# An antibody Fv against a NifU C-terminal domain protein

The target was the NIF system FeS cluster assembly NifU C-terminal domain-containing protein from Myxococcia, and the sequence used may represent a single domain of it.

Target sequence: MQQVIDDVLNPLLQKDASSIELLDVGEDEVVVRVTGRAAFGVGSEYVRSGVIEAALRKVVGDDCTIRIEKAIPKVKRRS

Starting antibody Fv: VH: EVQLVQSGAEVKKPGSSVKVSCKASGGTFSSVLASWVRQAPGQGLEWMGGIIIVFGVTNYAQKFQGRVTITADESTSTAYMELSSLRSEDTAVYYCARGANSSRGFEIWGQGTLVTVSS VL: NFMLTQPHSVSESPGKTVTISCTRSSGNKIGKTIYWYQQRPGSAPTTVIYRGDKRPSGVPDRFSGSIDSSSNSASLTISGLKTEDEADYYCQSIDYLTGIWVFGGGTKLTVL

Computed backbone of the complex, before any changes:
Amino acid sequence: MQQVIDDVLNPLLQKDASSIELLDVGEDEVVVRVTGRAAFGVGSEYVRSGVIEAALRKVVGDDCTIRIEKAIPKVKRRS
Amino acid sequence: EVQLVQSGAEVKKPGSSVKVSCKASGGTFSSVLASWVRQAPGQGLEWMGGIIIVFGVTNYAQKFQGRVTITADESTSTAYMELSSLRSEDTAVYYCARGANSSRGFEIWGQGTLVTVSS
Amino acid sequence: NFMLTQPHSVSESPGKTVTISCTRSSGNKIGKTIYWYQQRPGSAPTTVIYRGDKRPSGVPDRFSGSIDSSSNSASLTISGLKTEDEADYYCQSIDYLTGIWVFGGGTKLTVL
């Protein structure tokens, strides 16, 4: 799983100002966190379901839950 | 009915390399995983490494890191395993196995390929 | 990073029930990612259990798998033993993070 994140998904997502990290891998669940345009950008829901989840699903099959968490952007402090 | 058909037995000298093929035949079979497992005479099964075919991502057991190379050719439905710097203790039957995904594990096994390393 | 330990051999009479254990040595607890393979003499292995307790199509229901987290072990149970069940049996698991597969040492089942 980590190699799929590092060698397949991150290179693709970095072209769209985005990244993905593996938070947890269980026997029934994979949890990833997405940062950048793939988290909150235009069309991001399609990227998360059509690209990220689809790729992970090919590896783990239908018996595993895939959870995609979205990183909350840092809030700039106003002074 | 899908079957995995492996290349024939080989006799090799120490220090040489061997490349074993594993072709899926007898129907359409979409597999994500291909693995190579060996069994020395009278011994148990030993996982050598595998490939996530759709992504070309390989992973190898530490014991074989640097000596084994696993590849796949989707156009011919064939996976390959090459083991270099052969030693007498590499004498074994080499099996390929495939599965649709990691949850299914090793669903289909090839018939095995005997590789004998002797001087 | 872990080992799977199986008894070297087990034996039982036809018609009886046998259980083969598979114990994870250390690290994370054993879970549902246990697979069982049957290898008859001179033949390639075949899969009898995947994901701890699931049977592939064509595997008789007298083969069953279970997980015991308290003893950190998995078990393959074969009821109604037949002489054709005489084979070597291997358990196996995967580390999903690294993609490393690990086999147990194997158990020779003799049907007397």

The site on the target included hydrophobic helical residues (V4, V8, A55, V59 and V60), a strand bearing V25 and G26, and loops carrying the acidic E27, D28 and D63. The binder's heavy chain lay mainly against the helices, and its light chain against the stretch from V25 to D28. Binder residues are marked heavy or light, and are numbered sequentially along each chain.

All structures and outcomes here were computed by a prediction model, and no binding was measured. Each step made one or more swaps in the parent, the best design up to that point.

## Step 1: heavy N101D

Heavy N101, in CDR-H3, rested against target V60 and G61 and was changed to aspartate. The variant's predicted engagement with the target faded, and the parent was kept. The aspartate could not be placed reliably. Since it has nearly the shape of asparagine, the likely cost was its charge or the missing amide donor.

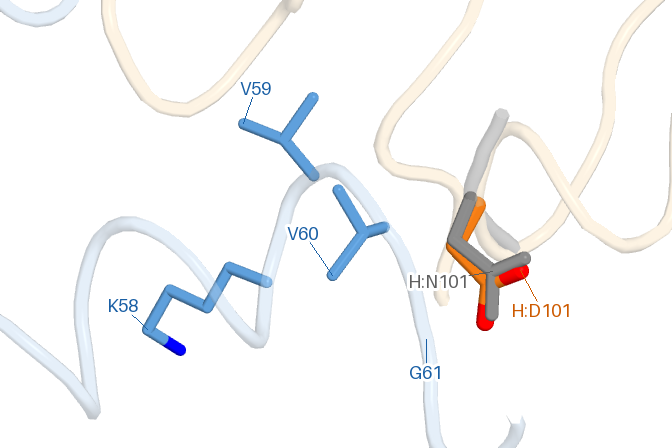
Heavy N101D beside target K58, V59, V60 and G61, with the old side chain gray, the new one orange and target residues blue. Here and below, any dashes link polar atoms that lie close in one sampled model; only those that persist from model to model count as bonds in the text.

## Step 2: heavy N101V

The same asparagine, lying on target V60 and G61, became valine. Scoring suggested poorer predicted binding, so the swap was dropped. The modelled arrangement was uncertain, but a branched, nonpolar side chain may have suited this loop less well than an amide.

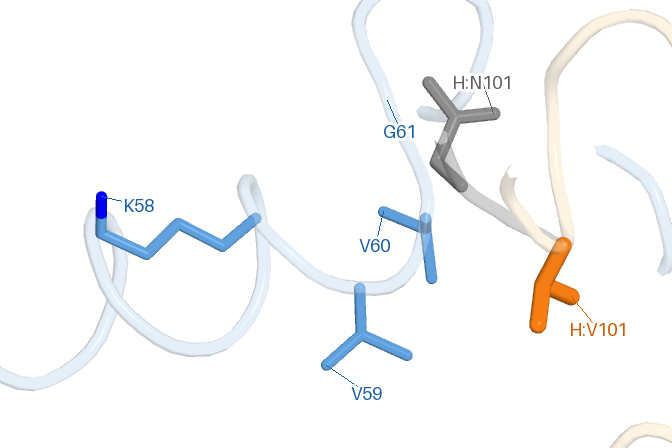
Heavy N101V, overlaid on the parent's pose, with target K58, V59, V60 and G61.

## Step 3: heavy S103L

Heavy S103 in CDR-H3, hydrogen-bonded to the backbone of target V60, was replaced by leucine. The computed verdict on binding was unfavorable, and serine stayed. No dependable structure emerged, though leucine's added bulk and lack of a hydroxyl were plausible causes.

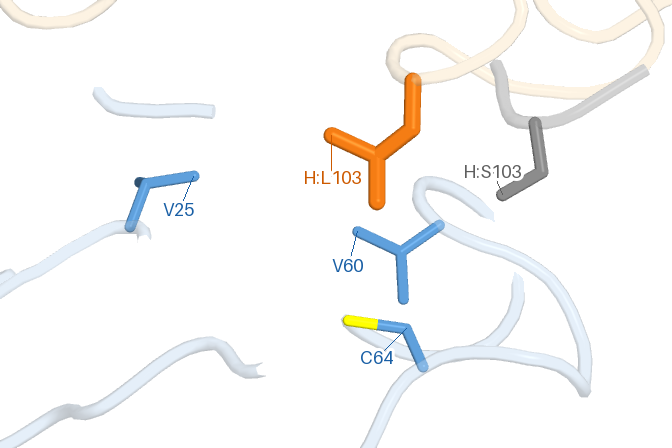
Heavy S103L with target V25, V60 and C64.

## Step 4: heavy F55V

Heavy F55 in CDR-H2 spanned target V4, V8, A55 and V59 and was shortened to valine. The modelled complex seemed more loosely bound, and the parent stood. The variant's contacts were unresolved, but valine was probably too short to cover a hydrophobic patch spread across the helices.

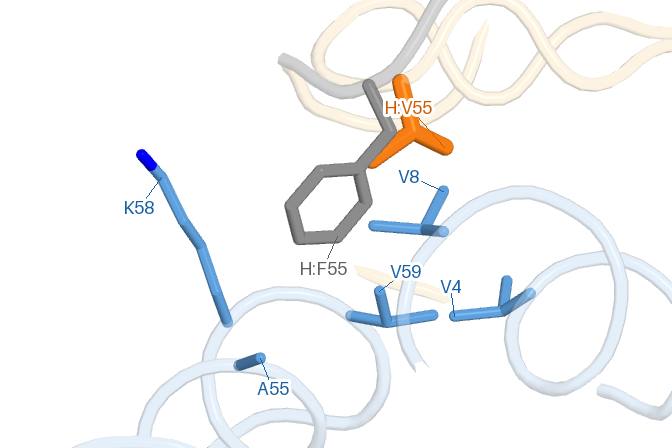
Heavy F55V with target V4, V8, A55, K58 and V59.

## Step 5: light Y96L

Light Y96 in CDR-L3, which lay against target V25 and E27, became leucine. Bearing this swap, the binder was predicted to bind more strongly, and it became the parent.

Leucine kept both contacts and added target G26. Elsewhere, light L97 formed a main-chain hydrogen bond with target M1, the backbone of heavy T58 bonded to target Q3, and light K32 settled against target E27. The smaller side chain may have let both chains seat more closely.

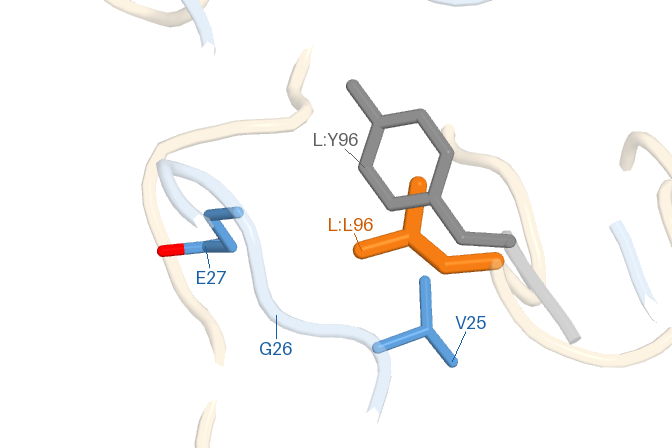
Light Y96L with target V25, G26 and E27.

## Step 6: heavy N101G

Heavy N101, still against target V60 and G61, was reduced to glycine. Introducing it brought a decline in predicted binding, and asparagine was retained.

Glycine only grazed target K58 through G61. Heavy S103 gained a main-chain bond with target V60 and heavy R104 a salt bridge with target D63, but heavy F55 lost target V59 and light L97 lost its main-chain bond with target Q2. Taken with aspartate and valine, this suggested that the position needed the shape and neutral polarity of the amide.

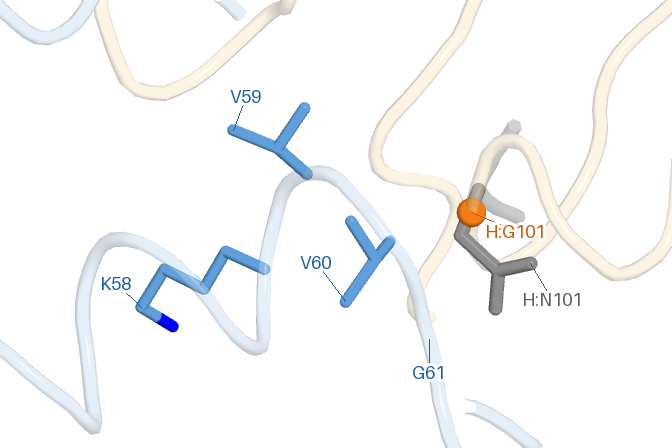
Heavy N101G with target K58, V59, V60 and G61.

## Step 7: light T33S

Light T33 in CDR-L1 held target E27 through packing and through backbone and side-chain hydrogen bonds. It was changed to serine. Predicted engagement remained about steady, and the parent was kept. Serine made all the same contacts, so threonine's methyl group apparently contributed little.

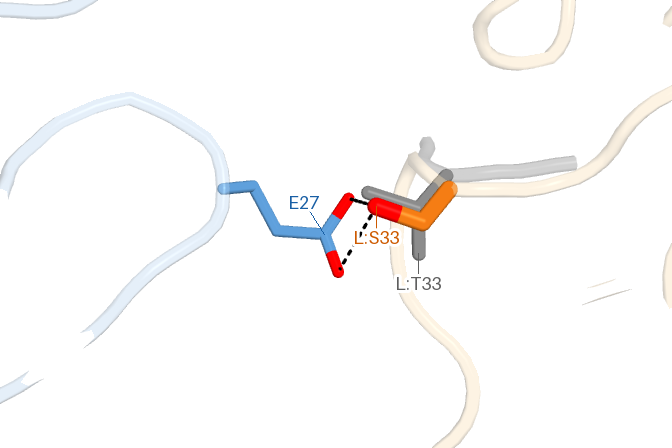
Light T33S with target E27.

## Step 8: light G31H

Light G31 in CDR-L1, which only brushed target E27, became histidine. Scoring pointed to poorer predicted binding, and glycine stayed. Histidine leaned on target E27, but light T33 lost its hydrogen bonds to that residue and heavy V32 came away from target K58. Making room for the ring probably displaced more useful contacts.

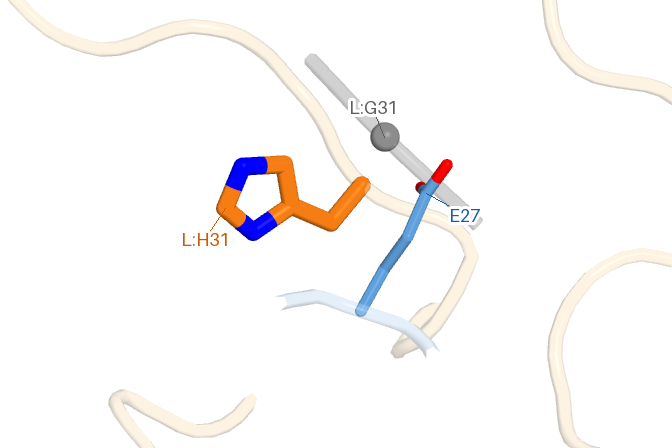
Light G31H with target E27.

## Step 9: light K32R

Light K32 in CDR-L1 formed a salt bridge with target D28 and met target E27 through packing and a backbone hydrogen bond. Arginine was evaluated in its place, and the computed call was neutral, leaving the parent unchanged. The salt bridge and backbone bond survived, while the packing and a hydrogen bond from light T33 to target E27 disappeared. Either cation seemed an adequate partner for the aspartate.

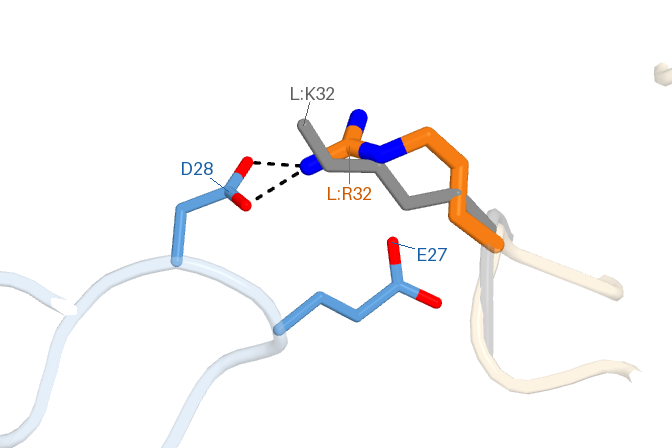
Light K32R with target E27 and D28.

## Step 10: heavy F55V

Heavy F55, covering target V4, V8, A55 and V59, was swapped for valine in the parent that now carried light L96. The predicted complex again seemed looser, and the swap was set aside. Valine's placement remained uncertain, but the agreement between two backgrounds supported a need for a large hydrophobic group here.

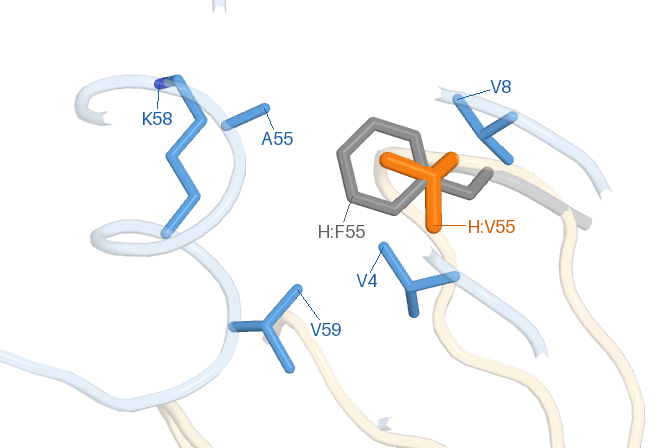
Heavy F55V with target V4, V8, A55, K58 and V59.

## Step 11: heavy S103I

Heavy S103, bonded to the backbone of target V60, became isoleucine. With this swap the binder was expected to bind less strongly, and it was not carried forward. Isoleucine touched target V60 without the hydrogen bond. As with leucine, nonpolar bulk appeared a poor substitute for a small polar group.

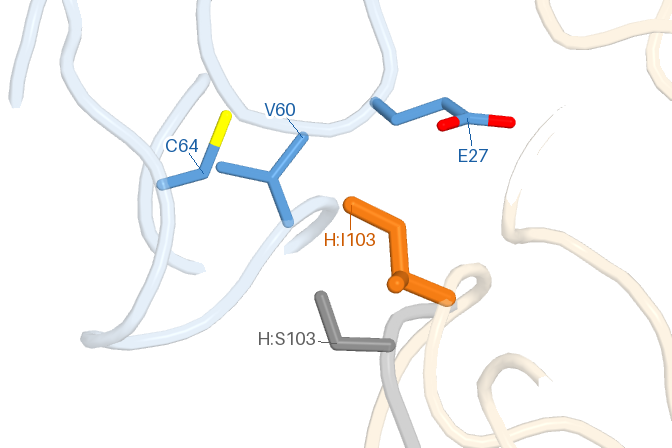
Heavy S103I with target E27, V60 and C64.

## Step 12: heavy S102Y + heavy S103G

Two adjacent CDR-H3 serines changed together. Heavy S102, whose main chain and hydroxyl both bonded to the backbone of target V59, became tyrosine. Heavy S103, bonded to the backbone of target V60, became glycine. Introducing the pair improved predicted binding and gave a new parent.

Tyrosine kept the main-chain bond and lay against target V59. Glycine scarcely reached target V60, and light K32 lost its packing against target E27. The aromatic surface may have outweighed the lost hydrogen bonds, although this step alone could not separate the two swaps.

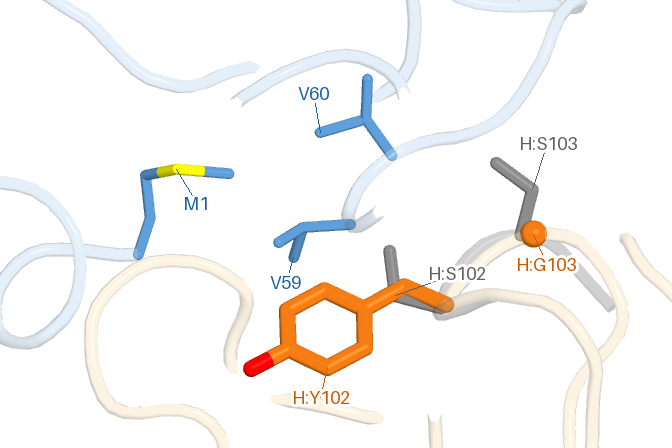
Heavy S102Y + heavy S103G with target M1, V59 and V60.

## Step 13: light T33R

Light T33, packed against and hydrogen-bonded to target E27, became arginine. Modelled engagement held roughly steady, so threonine remained. Arginine bonded to the backbone of target G26 and E27. Meanwhile light R51 lost its bond to target E27, and light L96 exchanged contact with that residue for target V60. The gains and losses seemed to cancel.

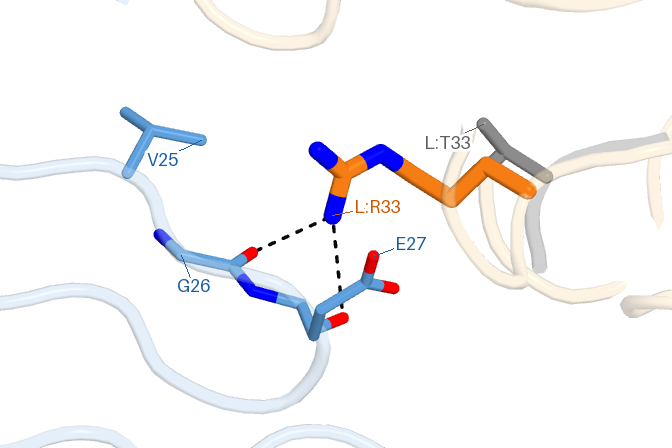
Light T33R with target V25, G26 and E27.

## Step 14: heavy Y102L

Heavy Y102, which lay on target V59 and shared a main-chain bond with it, became leucine. Scoring indicated poorer predicted binding, and tyrosine was kept. Leucine preserved both interactions, and light K32 regained its packing against target E27, so the contacts did not explain the decline.

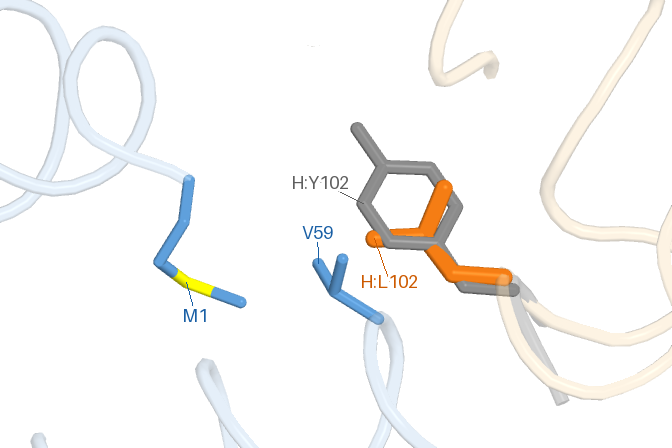
Heavy Y102L with target M1 and V59.

## Step 15: heavy Y102V

Valine was evaluated in place of the same tyrosine on target V59. The computed verdict was strongly unfavorable, and the parent stood. The main-chain bond persisted, but the side-chain packing was gone. The order of tyrosine, leucine and valine suggested that reach and surface area mattered here.

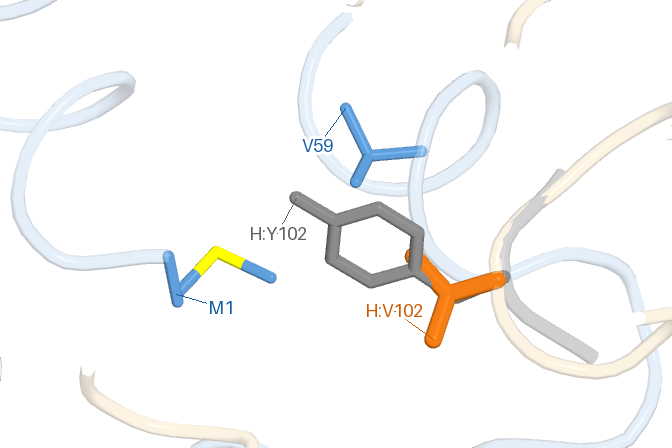
Heavy Y102V with target M1 and V59.

## Step 16: light R51Y + light L97Q

Light R51 in CDR-L2, which formed a salt bridge with target D28 and bonded to the backbone of target E27, became tyrosine. Light L97 in CDR-L3, which touched target V25 and shared main-chain bonds with target M1 and Q2, became glutamine. With both swaps, the modelled complex seemed far more loosely bound, and neither was kept.

Tyrosine turned to target D63, touching it and bonding to its backbone, while glutamine kept leucine's contacts and added target L22. Light K54 also met target D63, and heavy G103 gained a main-chain bond with target V60. However, light K32 and T33 lost their hydrogen bonds to target E27. A weakened hold on that acidic loop was the likely cause, though neither swap was tested alone.

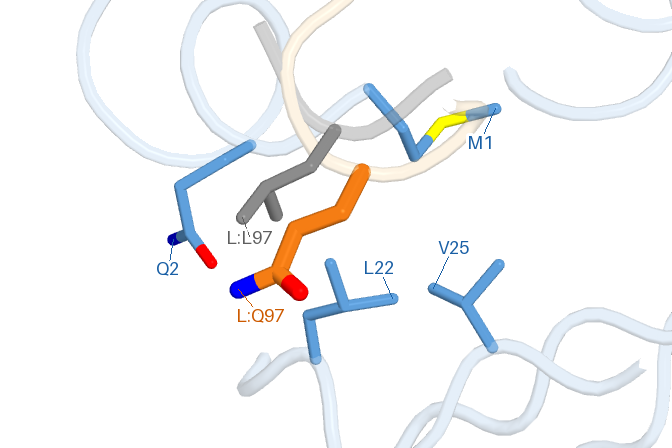
Light L97Q with target M1, Q2, L22 and V25.

## Step 17: heavy G103S

Heavy G103, in only glancing contact with target V60, was returned to serine. Bearing this swap, the binder was predicted to bind more strongly, and the change was kept. Serine now hydrogen-bonded to target D63, a polar contact that glycine could not offer and a likely source of the gain. The result also implied that tyrosine had supplied the benefit in step 12.

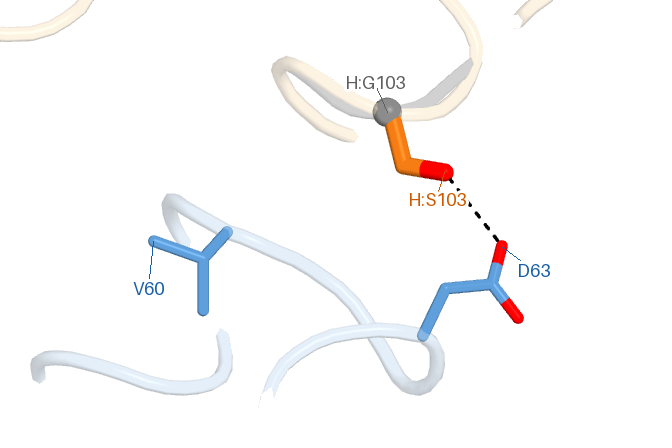
Heavy G103S with target V60 and D63.

## The resulting design

The best design was that of step 17, which differed from the start by light Y96L + heavy S102Y. Its predicted binding ranked far above that of the start, and its interface was modelled with moderate confidence.

Final sequence: VH: EVQLVQSGAEVKKPGSSVKVSCKASGGTFSSVLASWVRQAPGQGLEWMGGIIIVFGVTNYAQKFQGRVTITADESTSTAYMELSSLRSEDTAVYYCARGANYSRGFEIWGQGTLVTVSS VL: NFMLTQPHSVSESPGKTVTISCTRSSGNKIGKTIYWYQQRPGSAPTTVIYRGDKRPSGVPDRFSGSIDSSSNSASLTISGLKTEDEADYYCQSIDLLTGIWVFGGGTKLTVL

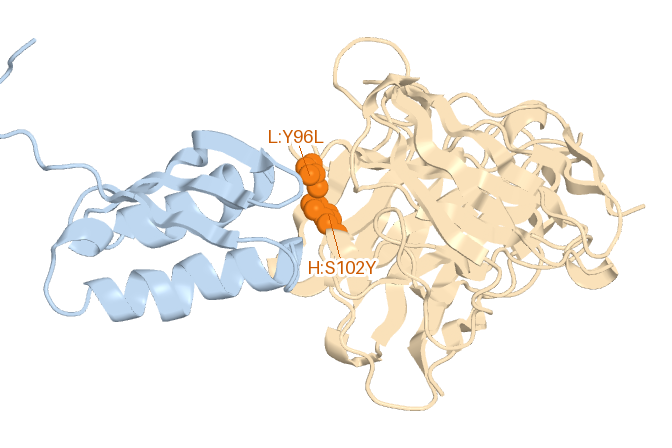
The whole final complex, with the target pale blue, the binder pale orange and the side chains that differ from the start as orange spheres.

## What this target wants from a binder

Over the target's helices, the predictions favored large aromatic side chains: phenylalanine at heavy 55 across target V4, V8, A55 and V59, and tyrosine at heavy 102 against target V59. Smaller aliphatic residues fared worse at both. On either side of the tyrosine they favored compact, neutral polar residues, with asparagine at heavy 101 and serine at heavy 103.

At target E27 and D28, the favored designs presented positive charges at light 32 and light 51, supported by hydrogen bonds from light 33. Lysine or arginine served at light 32, and threonine, serine or arginine at light 33. Leucine was preferred to tyrosine at light 96, where the CDR-L3 backbone met the target's N-terminus.

The predictions argued against aspartate, valine or glycine at heavy 101, bulky hydrophobic residues or glycine at heavy 103, histidine at light 31, and the pair light R51Y + light L97Q. In the last two cases, new contacts did not appear to repay the hydrogen bonds lost at the target's acidic loop.